User: The target is a DUF4359 domain-containing protein from Rhodobacterales: MRYILLLVAAALLYASNPTIRDFNFFLKSEVVERLQSQDDTVSLLATEIFATAALDATYRKNYLLFSMYTVDTAGLRLFAPDLPVKVSILGVAGNFILLDKIEL

The starting binder is a nanobody: QVQLVESGGGLVQAGGSLRLSCAASGRTSDIAVMGWFRQAPGKEREIVGAILWYLGVTYYADSVRGRVTISRDYAQNTVYLQMNSLKPEDTAVYYCAALELDPLGGGNIRVKFTYWGQGTQVTVSS

The two are predicted to dock like this:
């Protein structure tokens, strides 16, 4: 009985391990929340450019039950110049958790 | 201040190609994103695409996807818009613009295309 619960838990973690596509959506959500613009077109354009720059500079390592994302922040430092050069993000159970403090 | 000057517009037959240029001068070190916009008669100005100046990341509107390429020349402070497979619906005045970033604190940023060129006419005949 204990073994079945462990297998179910592992299967759920495996199935909910975020992908690079999930991370891209997370990046876009984080960028758009920090933009202020009168024009929705400008907001969309800025979000796409900065999120794409961050995604292109992201290394994902898959640990099967969770993933780690390391982001080079060069593109994002145009927004927030006090960001560290690299940022580590844990992807687990369909969620993303920032492991490094962001300096603002 | 930043000054932007477009060139390279003209008349071209449908299916043809045209290369637009946008030369930037003034305080160009403050430019983060250069954008290309267009406005057809009686229509609102719309985005064509943009480039993140220092990293080269590009964005293209769906209406021109696969038909345009944006590039830059650091030595000349110039951004290019290469348009291929032109259609009569691409007829418009094309504008170059530069995005201003205004930090608001707390990690928030105001973004606005503040600097604009005078525009260059592109006419695509059928």
């Amino acid at each position: 009985m204990r073994y079945i619960l462990l297998l179910v838990a592992a299967a759920l973690l495996y199935a909910s391990n975020p992908t690079i596509r999930d991370f891209n959506f997370f990046l876009k959500s984080e960028v758009v929340e920090r933009l202020q613009s009168q024009d929705d077109t400008v907001s969309l354009l800025a979000t796409e450019i900065f999120a794409t720059a961050a995604l292109d500079a992201t290394y994902r390592k898959n640990y099967l039950l969770f993933s780690m994302y390391t982001v080079d922040t060069a593109g994002l430092r145009l927004f927030a110049p006090d960001l560290p050069v690299k940022v580590s993000i844990l992807g687990v159970a369909g969620n993303f958790i920032l492991l490094d403090k962001i300096e603002l | 201040q930043v000054q932007l000057v477009e060139s390279g517009g003209g008349l071209v037959q449908a299916g043809g190609s045209l290369r637009l240029s946008c030369a930037a001068s003034g305080r160009t070190s403050d430019i983060a994103v250069m954008g290309w916009f267009r406005q057809a008669p009686g229509k609102e100005r719309e985005i064509v695409g943009a480039i993140l100046w220092y990293l080269g990341v590009t964005y293209y509107a769906d209406s021109v996807r696969g038909r345009v390429t944006i590039s830059r020349d650091y030595a000349q402070n110039t951004v290019y818009l290469q348009m291929n497979s032109l259609k009569p619906e691409d007829t418009a005045v094309y504008y170059c613009a530069a995005l201003e970033l205004d930090p608001l604190g707390g990690g928030n940023i105001r973004v606005k295309f503040t600097y604009w060129g005078q525009g260059t006419q592109v006419t695509v005949s059928s």

Where do they meet?

Model: The binder's CDR2 and framework Ile47 cover a largely hydrophobic helical face around target Leu45, Ile49 and Phe50. In CDR3, Ile109 pairs its backbone with target Arg34 and Gln36, and Val111 with target Gln36. Numbering is sequential along each chain, not an antibody scheme. All structures and binding effects here are computed, not measured.

User: With that binder as the baseline, what do Gly107 to Phe and Val111 to Ser do?

Model: They are predicted to impair binding severely. Val111 rests on target Leu35, while Gly107 only grazes target Arg34. The variant has no reliable pose, so lost hydrophobic packing and a crowded loop are only possible explanations.

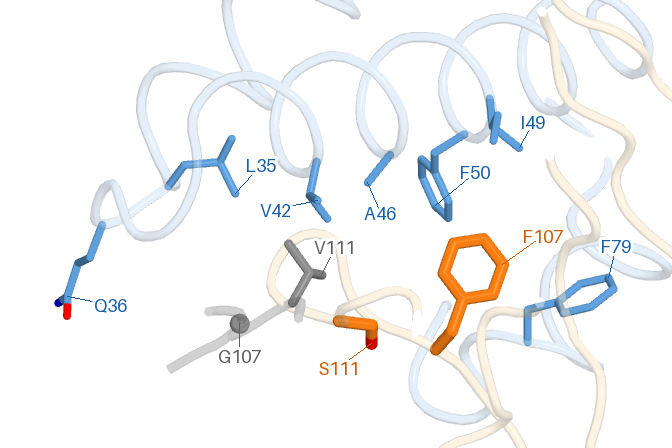
Gly107 to Phe and Val111 to Ser near target Leu35 and Gln36, with old side chains gray, new ones orange and target residues blue. Only one of the repeated predictions is pictured each time, with dashes for its possible hydrogen bonds; a bond that most other predictions lack is treated as absent in the text.

User: What about Ala50 to Tyr with Leu52 to Ile?

Model: This variant is predicted to bind far more weakly. Ala50 sits against target Leu45, and Leu52 against target Ile49 and Phe50. No dependable pose emerges, but a large ring or altered branching could disturb that fit.

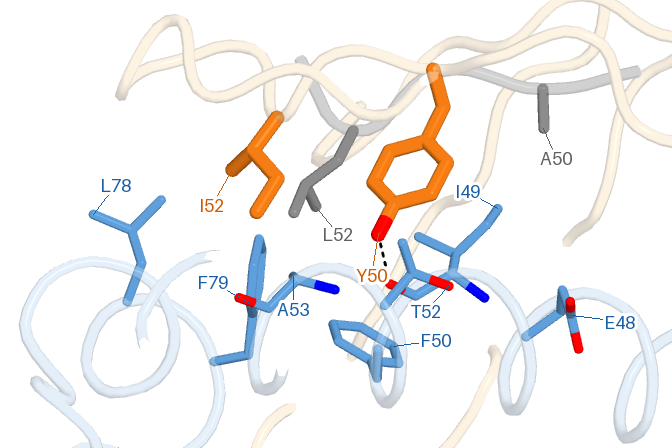
Ala50 to Tyr and Leu52 to Ile beside target Ile49 and Phe50.

User: And Leu52 to Val with Gly106 to Asp?

Model: The pair is predicted to impair binding. Valine may be too short to reach target Ile49 and Phe50, while aspartate adds charge at a CDR3 position without steady contact. The pose is too uncertain to tell which matters.

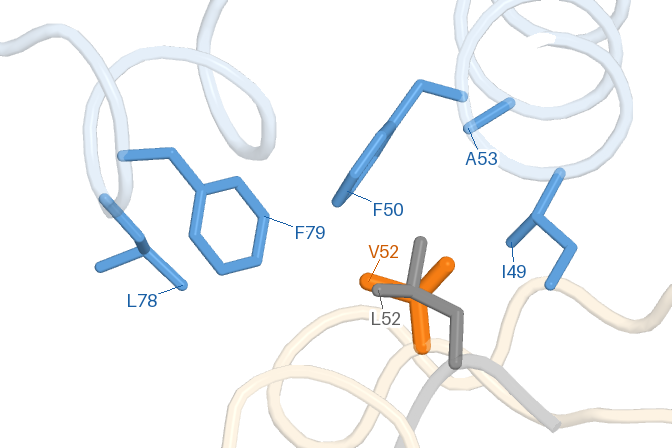
Leu52 to Val near target Ile49 and Phe50.

User: How do Leu99 to Ser and Asn108 to Ser fare?

Model: Much weaker binding is predicted, with no trustworthy pose. Leu99 only brushes target Val42, and Asn108 target Glu33 and Arg34, so these contacts do not explain the loss. Either residue might help shape CDR3.

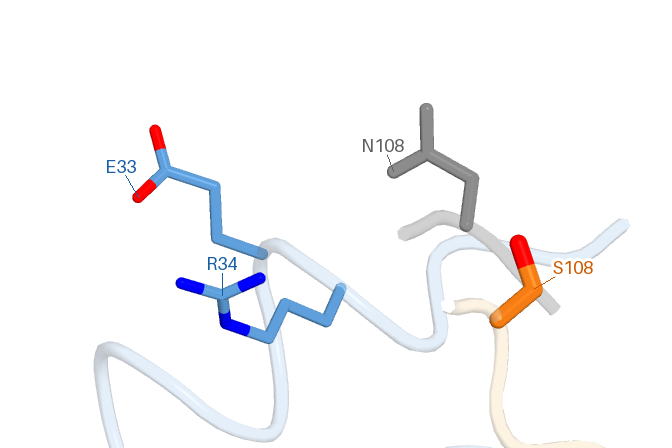
Asn108 to Ser beside target Glu33 and Arg34.

User: Suppose Ala50 to Tyr comes with Tyr59 to His?

Model: The binder is predicted to bind more weakly. Tyr59 lies across target Leu45, Glu48 and Ile49, which a smaller, more polar histidine may cover less well. The pose is unresolved, but two losses with Tyr50 suggest limited room beside target Leu45.

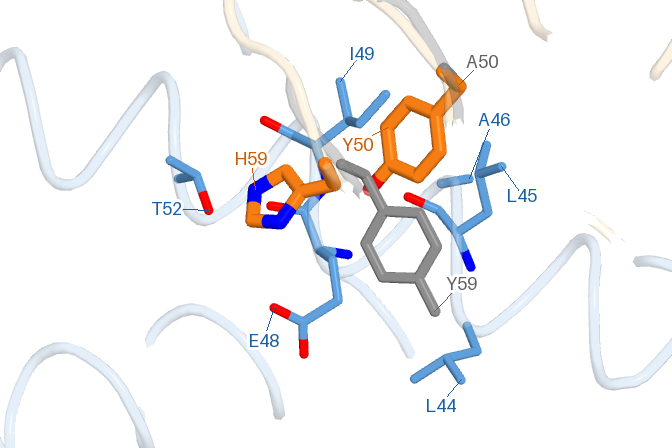
Ala50 to Tyr and Tyr59 to His, overlaid on the baseline pose near target Leu45, Glu48 and Ile49.

User: What happens with Ala50 to Arg and Asn108 to Tyr?

Model: Together they are predicted to impair binding greatly. Arginine would bring bulk and charge to hydrophobic target Leu45, and tyrosine replaces a light touch on target Glu33 and Arg34. Without a credible pose, their effects cannot be separated.

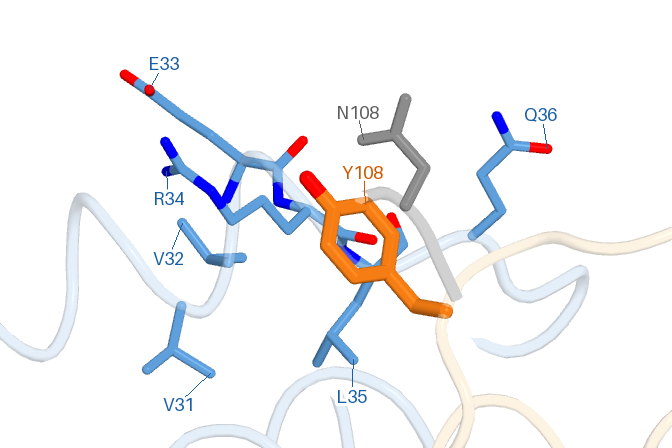
Asn108 to Tyr, overlaid on the baseline pose near target Glu33 and Arg34.

User: How about Val33 to Phe and Asn108 to Leu?

Model: These are predicted to improve binding, and the variant becomes the baseline. In CDR1, Val33 only skims target Ile49 and Phe50, whereas Phe33 packs against both, plus Leu45 and Ala46. Leu108 settles against target Arg34. Binder Phe37 gains target Thr41 and Leu45, while binder Phe113 loses its packing. Either substitution could help by burying more nonpolar surface.

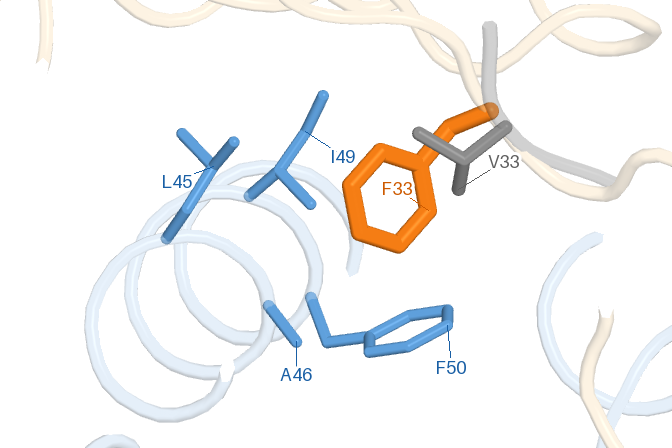
Val33 to Phe among target Leu45, Ala46, Ile49 and Phe50.

User: From there, what do Gly106 to Phe and Thr114 to Gln do?

Model: They are predicted to impair binding. Position 106 keeps the backbone hydrogen bond it now makes to target Asp82. Thr114 scarcely meets target Val42, whereas glutamine packs against it and hydrogen-bonds to target Asp39. These added contacts leave the loss unexplained.

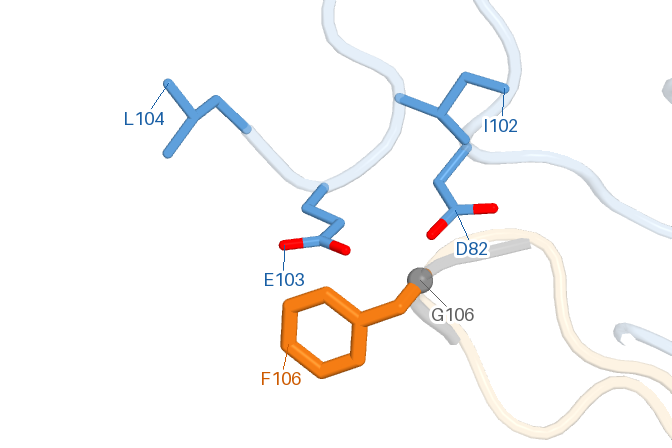
Gly106 to Phe near target Asp82 and Ile102.

User: And Gly35 to Leu with Gly107 to Tyr?

Model: This variant is predicted to bind much more weakly and has no reliable pose. Binder Gly35 lies just within reach of target Leu45, and Gly107's backbone hydrogen-bonds to target Asp82. Either site may lack room, consistent with the earlier loss involving Phe107.

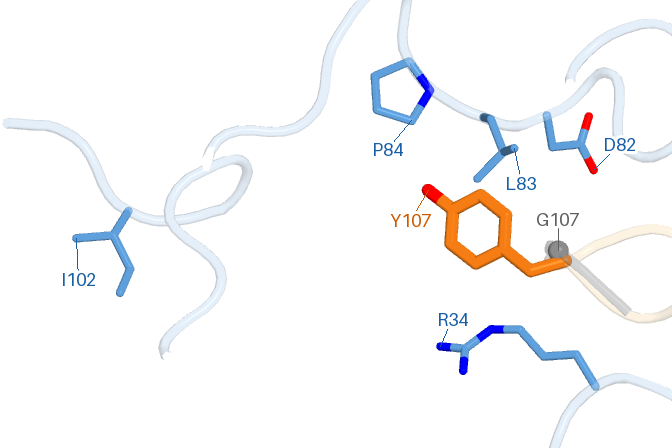
Gly107 to Tyr near target Arg34 and Asp82.

User: What about Trp53 to Ile and Val57 to Thr?

Model: Tighter binding is predicted, making this the baseline. Neither residue at binder position 53 makes steady contact. Thr57 rests on target Thr52 and Ala53 just as valine does, with a similar shape but an added hydroxyl. The contacts do not account for the gain.

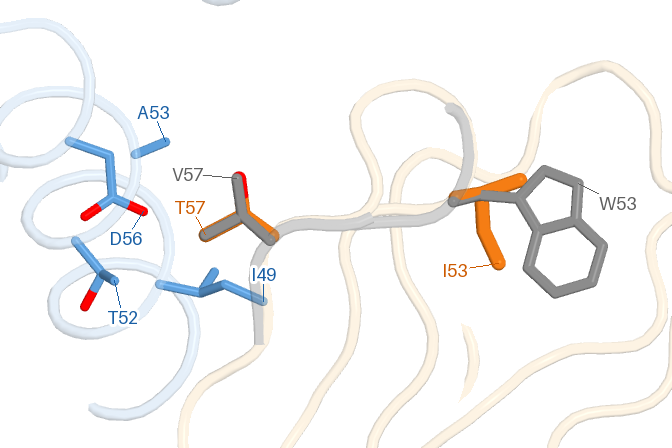
Trp53 to Ile and Val57 to Thr near target Thr52 and Ala53.

User: How do Leu108 to Gln and Thr114 to Met compare?

Model: They are predicted to impair binding sharply. Leu108 touches target Arg34 and target Leu104, but glutamine keeps only Arg34. Met114 packs against target Val42, while binder Tyr59 loses target Leu45. Position 108 may prefer a less polar side chain, though this round does not isolate it.

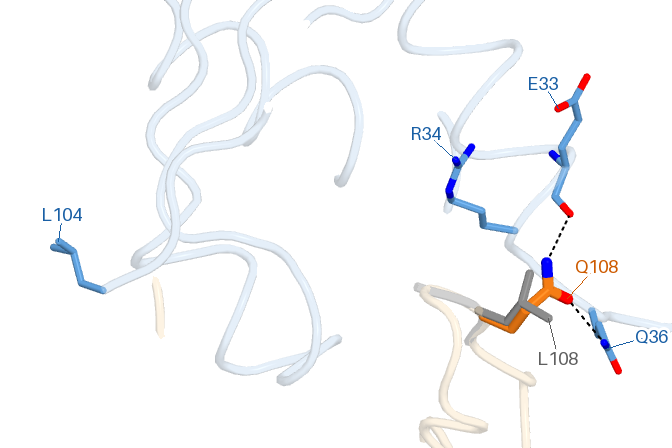
Leu108 to Gln near target Arg34 and Leu104.

User: What follows from Gly105 to Tyr and Thr114 to Val?

Model: The variant is predicted to bind more weakly. Tyr105 gives up glycine's faint contact with target Asp82, while Val114 gains target Asp39 and Val42. Binder Leu101 shifts from target Phe50 to Phe79, and binder Pro103 and Ile109 lose target Pro81 and Phe79, respectively. CDR3 may be seated less well.

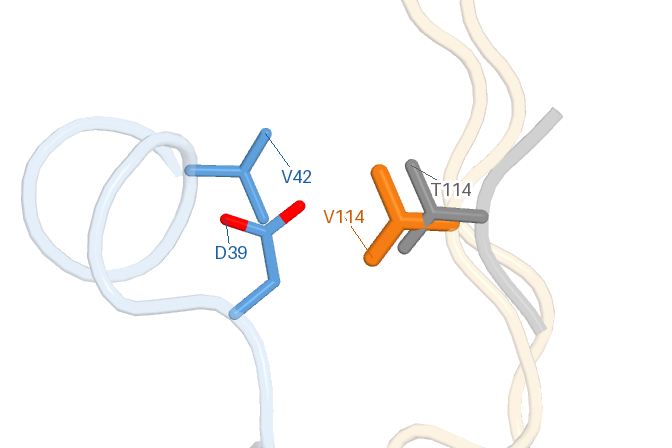
Thr114 to Val beside target Asp39 and Val42.

User: And Tyr54 to Asp with Phe113 to Asp?

Model: Predicted binding is essentially unchanged, so the baseline stays. Position 54 only grazes target Leu78 either way, and position 113 has no steady contact before or after. CDR3 trades some contacts, but these peripheral sites appear to tolerate charge.

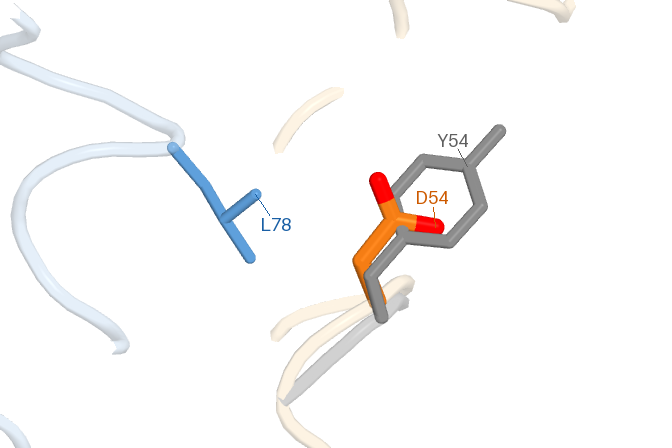
Tyr54 to Asp near target Leu78.

User: What do Leu101 to Trp and Ile109 to Lys do?

Model: They are predicted to impair binding heavily, leaving no dependable pose. Leu101 rests on target Phe50, and Ile109 nestles among target Leu35, Phe79 and Ala80 while making its backbone bonds. Tryptophan may be too large, and lysine would put charge in hydrophobic surroundings.

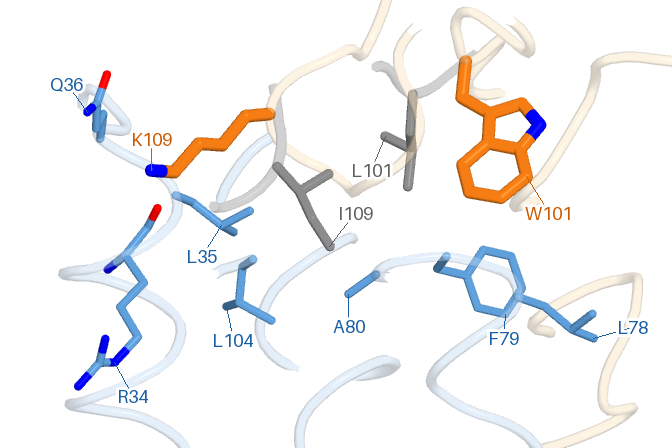
Leu101 to Trp and Ile109 to Lys near target Leu35, Phe79 and Ala80.

User: How about Phe33 to Val and Leu108 to Tyr?

Model: This variant is predicted to bind more tightly and becomes the baseline. Val33 keeps target Ile49 and Phe50 but releases Leu45 and Ala46. Tyr108 keeps target Arg34, whose side chain suits an aromatic partner, but loses target Leu104. Binder Ala50 and Thr57 gain target Ile49, and Ile109 trades target Phe79 for Phe50. Phe33 thus appears dispensable, and Arg50 looks the likelier cause of the earlier loss with Tyr108.

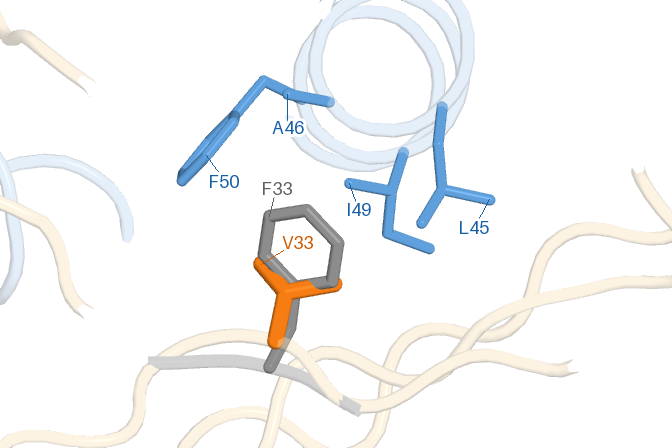
Phe33 to Val beside target Leu45, Ala46, Ile49 and Phe50.

User: And Leu52 to Met with Leu99 to Tyr?

Model: The pair is predicted to impair binding. Met52 retains target Ile49, Phe50 and Phe79 and adds Ala53. Tyr99 retains target Val42 and Leu45, adding Ala46 and a hydrogen bond to Val42's backbone. However, binder Val33 loses target Phe50, and Ala50 and Thr57 lose target Ile49, so the new side chains may displace their neighbors.

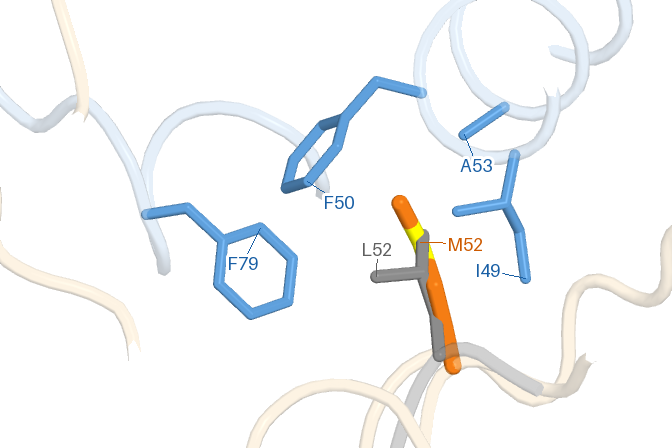
Leu52 to Met among target Ile49, Phe50, Ala53 and Phe79.

User: Which design comes out best overall?

Model: The one carrying Trp53 to Ile, Val57 to Thr and Asn108 to Tyr: QVQLVESGGGLVQAGGSLRLSCAASGRTSDIAVMGWFRQAPGKEREIVGAILIYLGTTYYADSVRGRVTISRDYAQNTVYLQMNSLKPEDTAVYYCAALELDPLGGGYIRVKFTYWGQGTQVTVSS

It is predicted to bind far more tightly than the starting nanobody, with a confidently modelled interface.

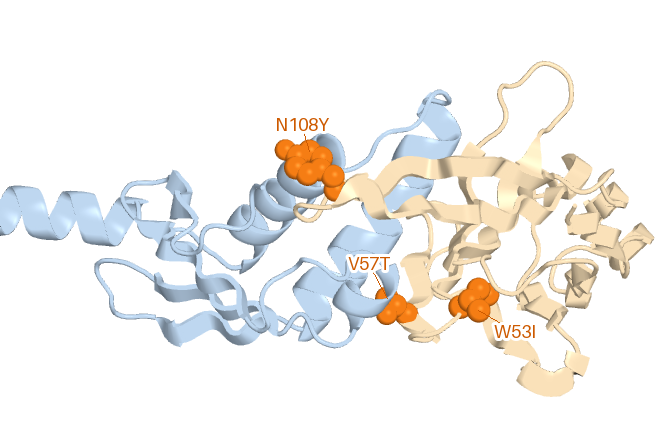
The final complex, with the target pale blue, the binder pale orange and side chains that differ from the start as orange spheres.

User: What does this target want from a binder?

Model: The predictions favor snug, mostly hydrophobic coverage of target Leu45, Ile49, Phe50 and Phe79. The binder supplies this through Val33, Phe37, Ile47, a small Ala50, an aromatic Tyr59 and leucines at 52, 55, 99 and 101, with Thr57 against target Thr52 and Ala53. They also favor hydrophobic Ile109 and Val111 pairing backbones with the target's Arg34 to Gln36 stretch, and tyrosine or leucine at 108 against target Arg34.

Because substitutions come in pairs, individual preferences remain inferences. The predictions argue against bulk at binder position 50, charge at 50 or 109, and serine or glutamine at 108. They also discourage replacing Leu52, Thr114 or the glycines at 105 to 107, even where a replacement adds contacts.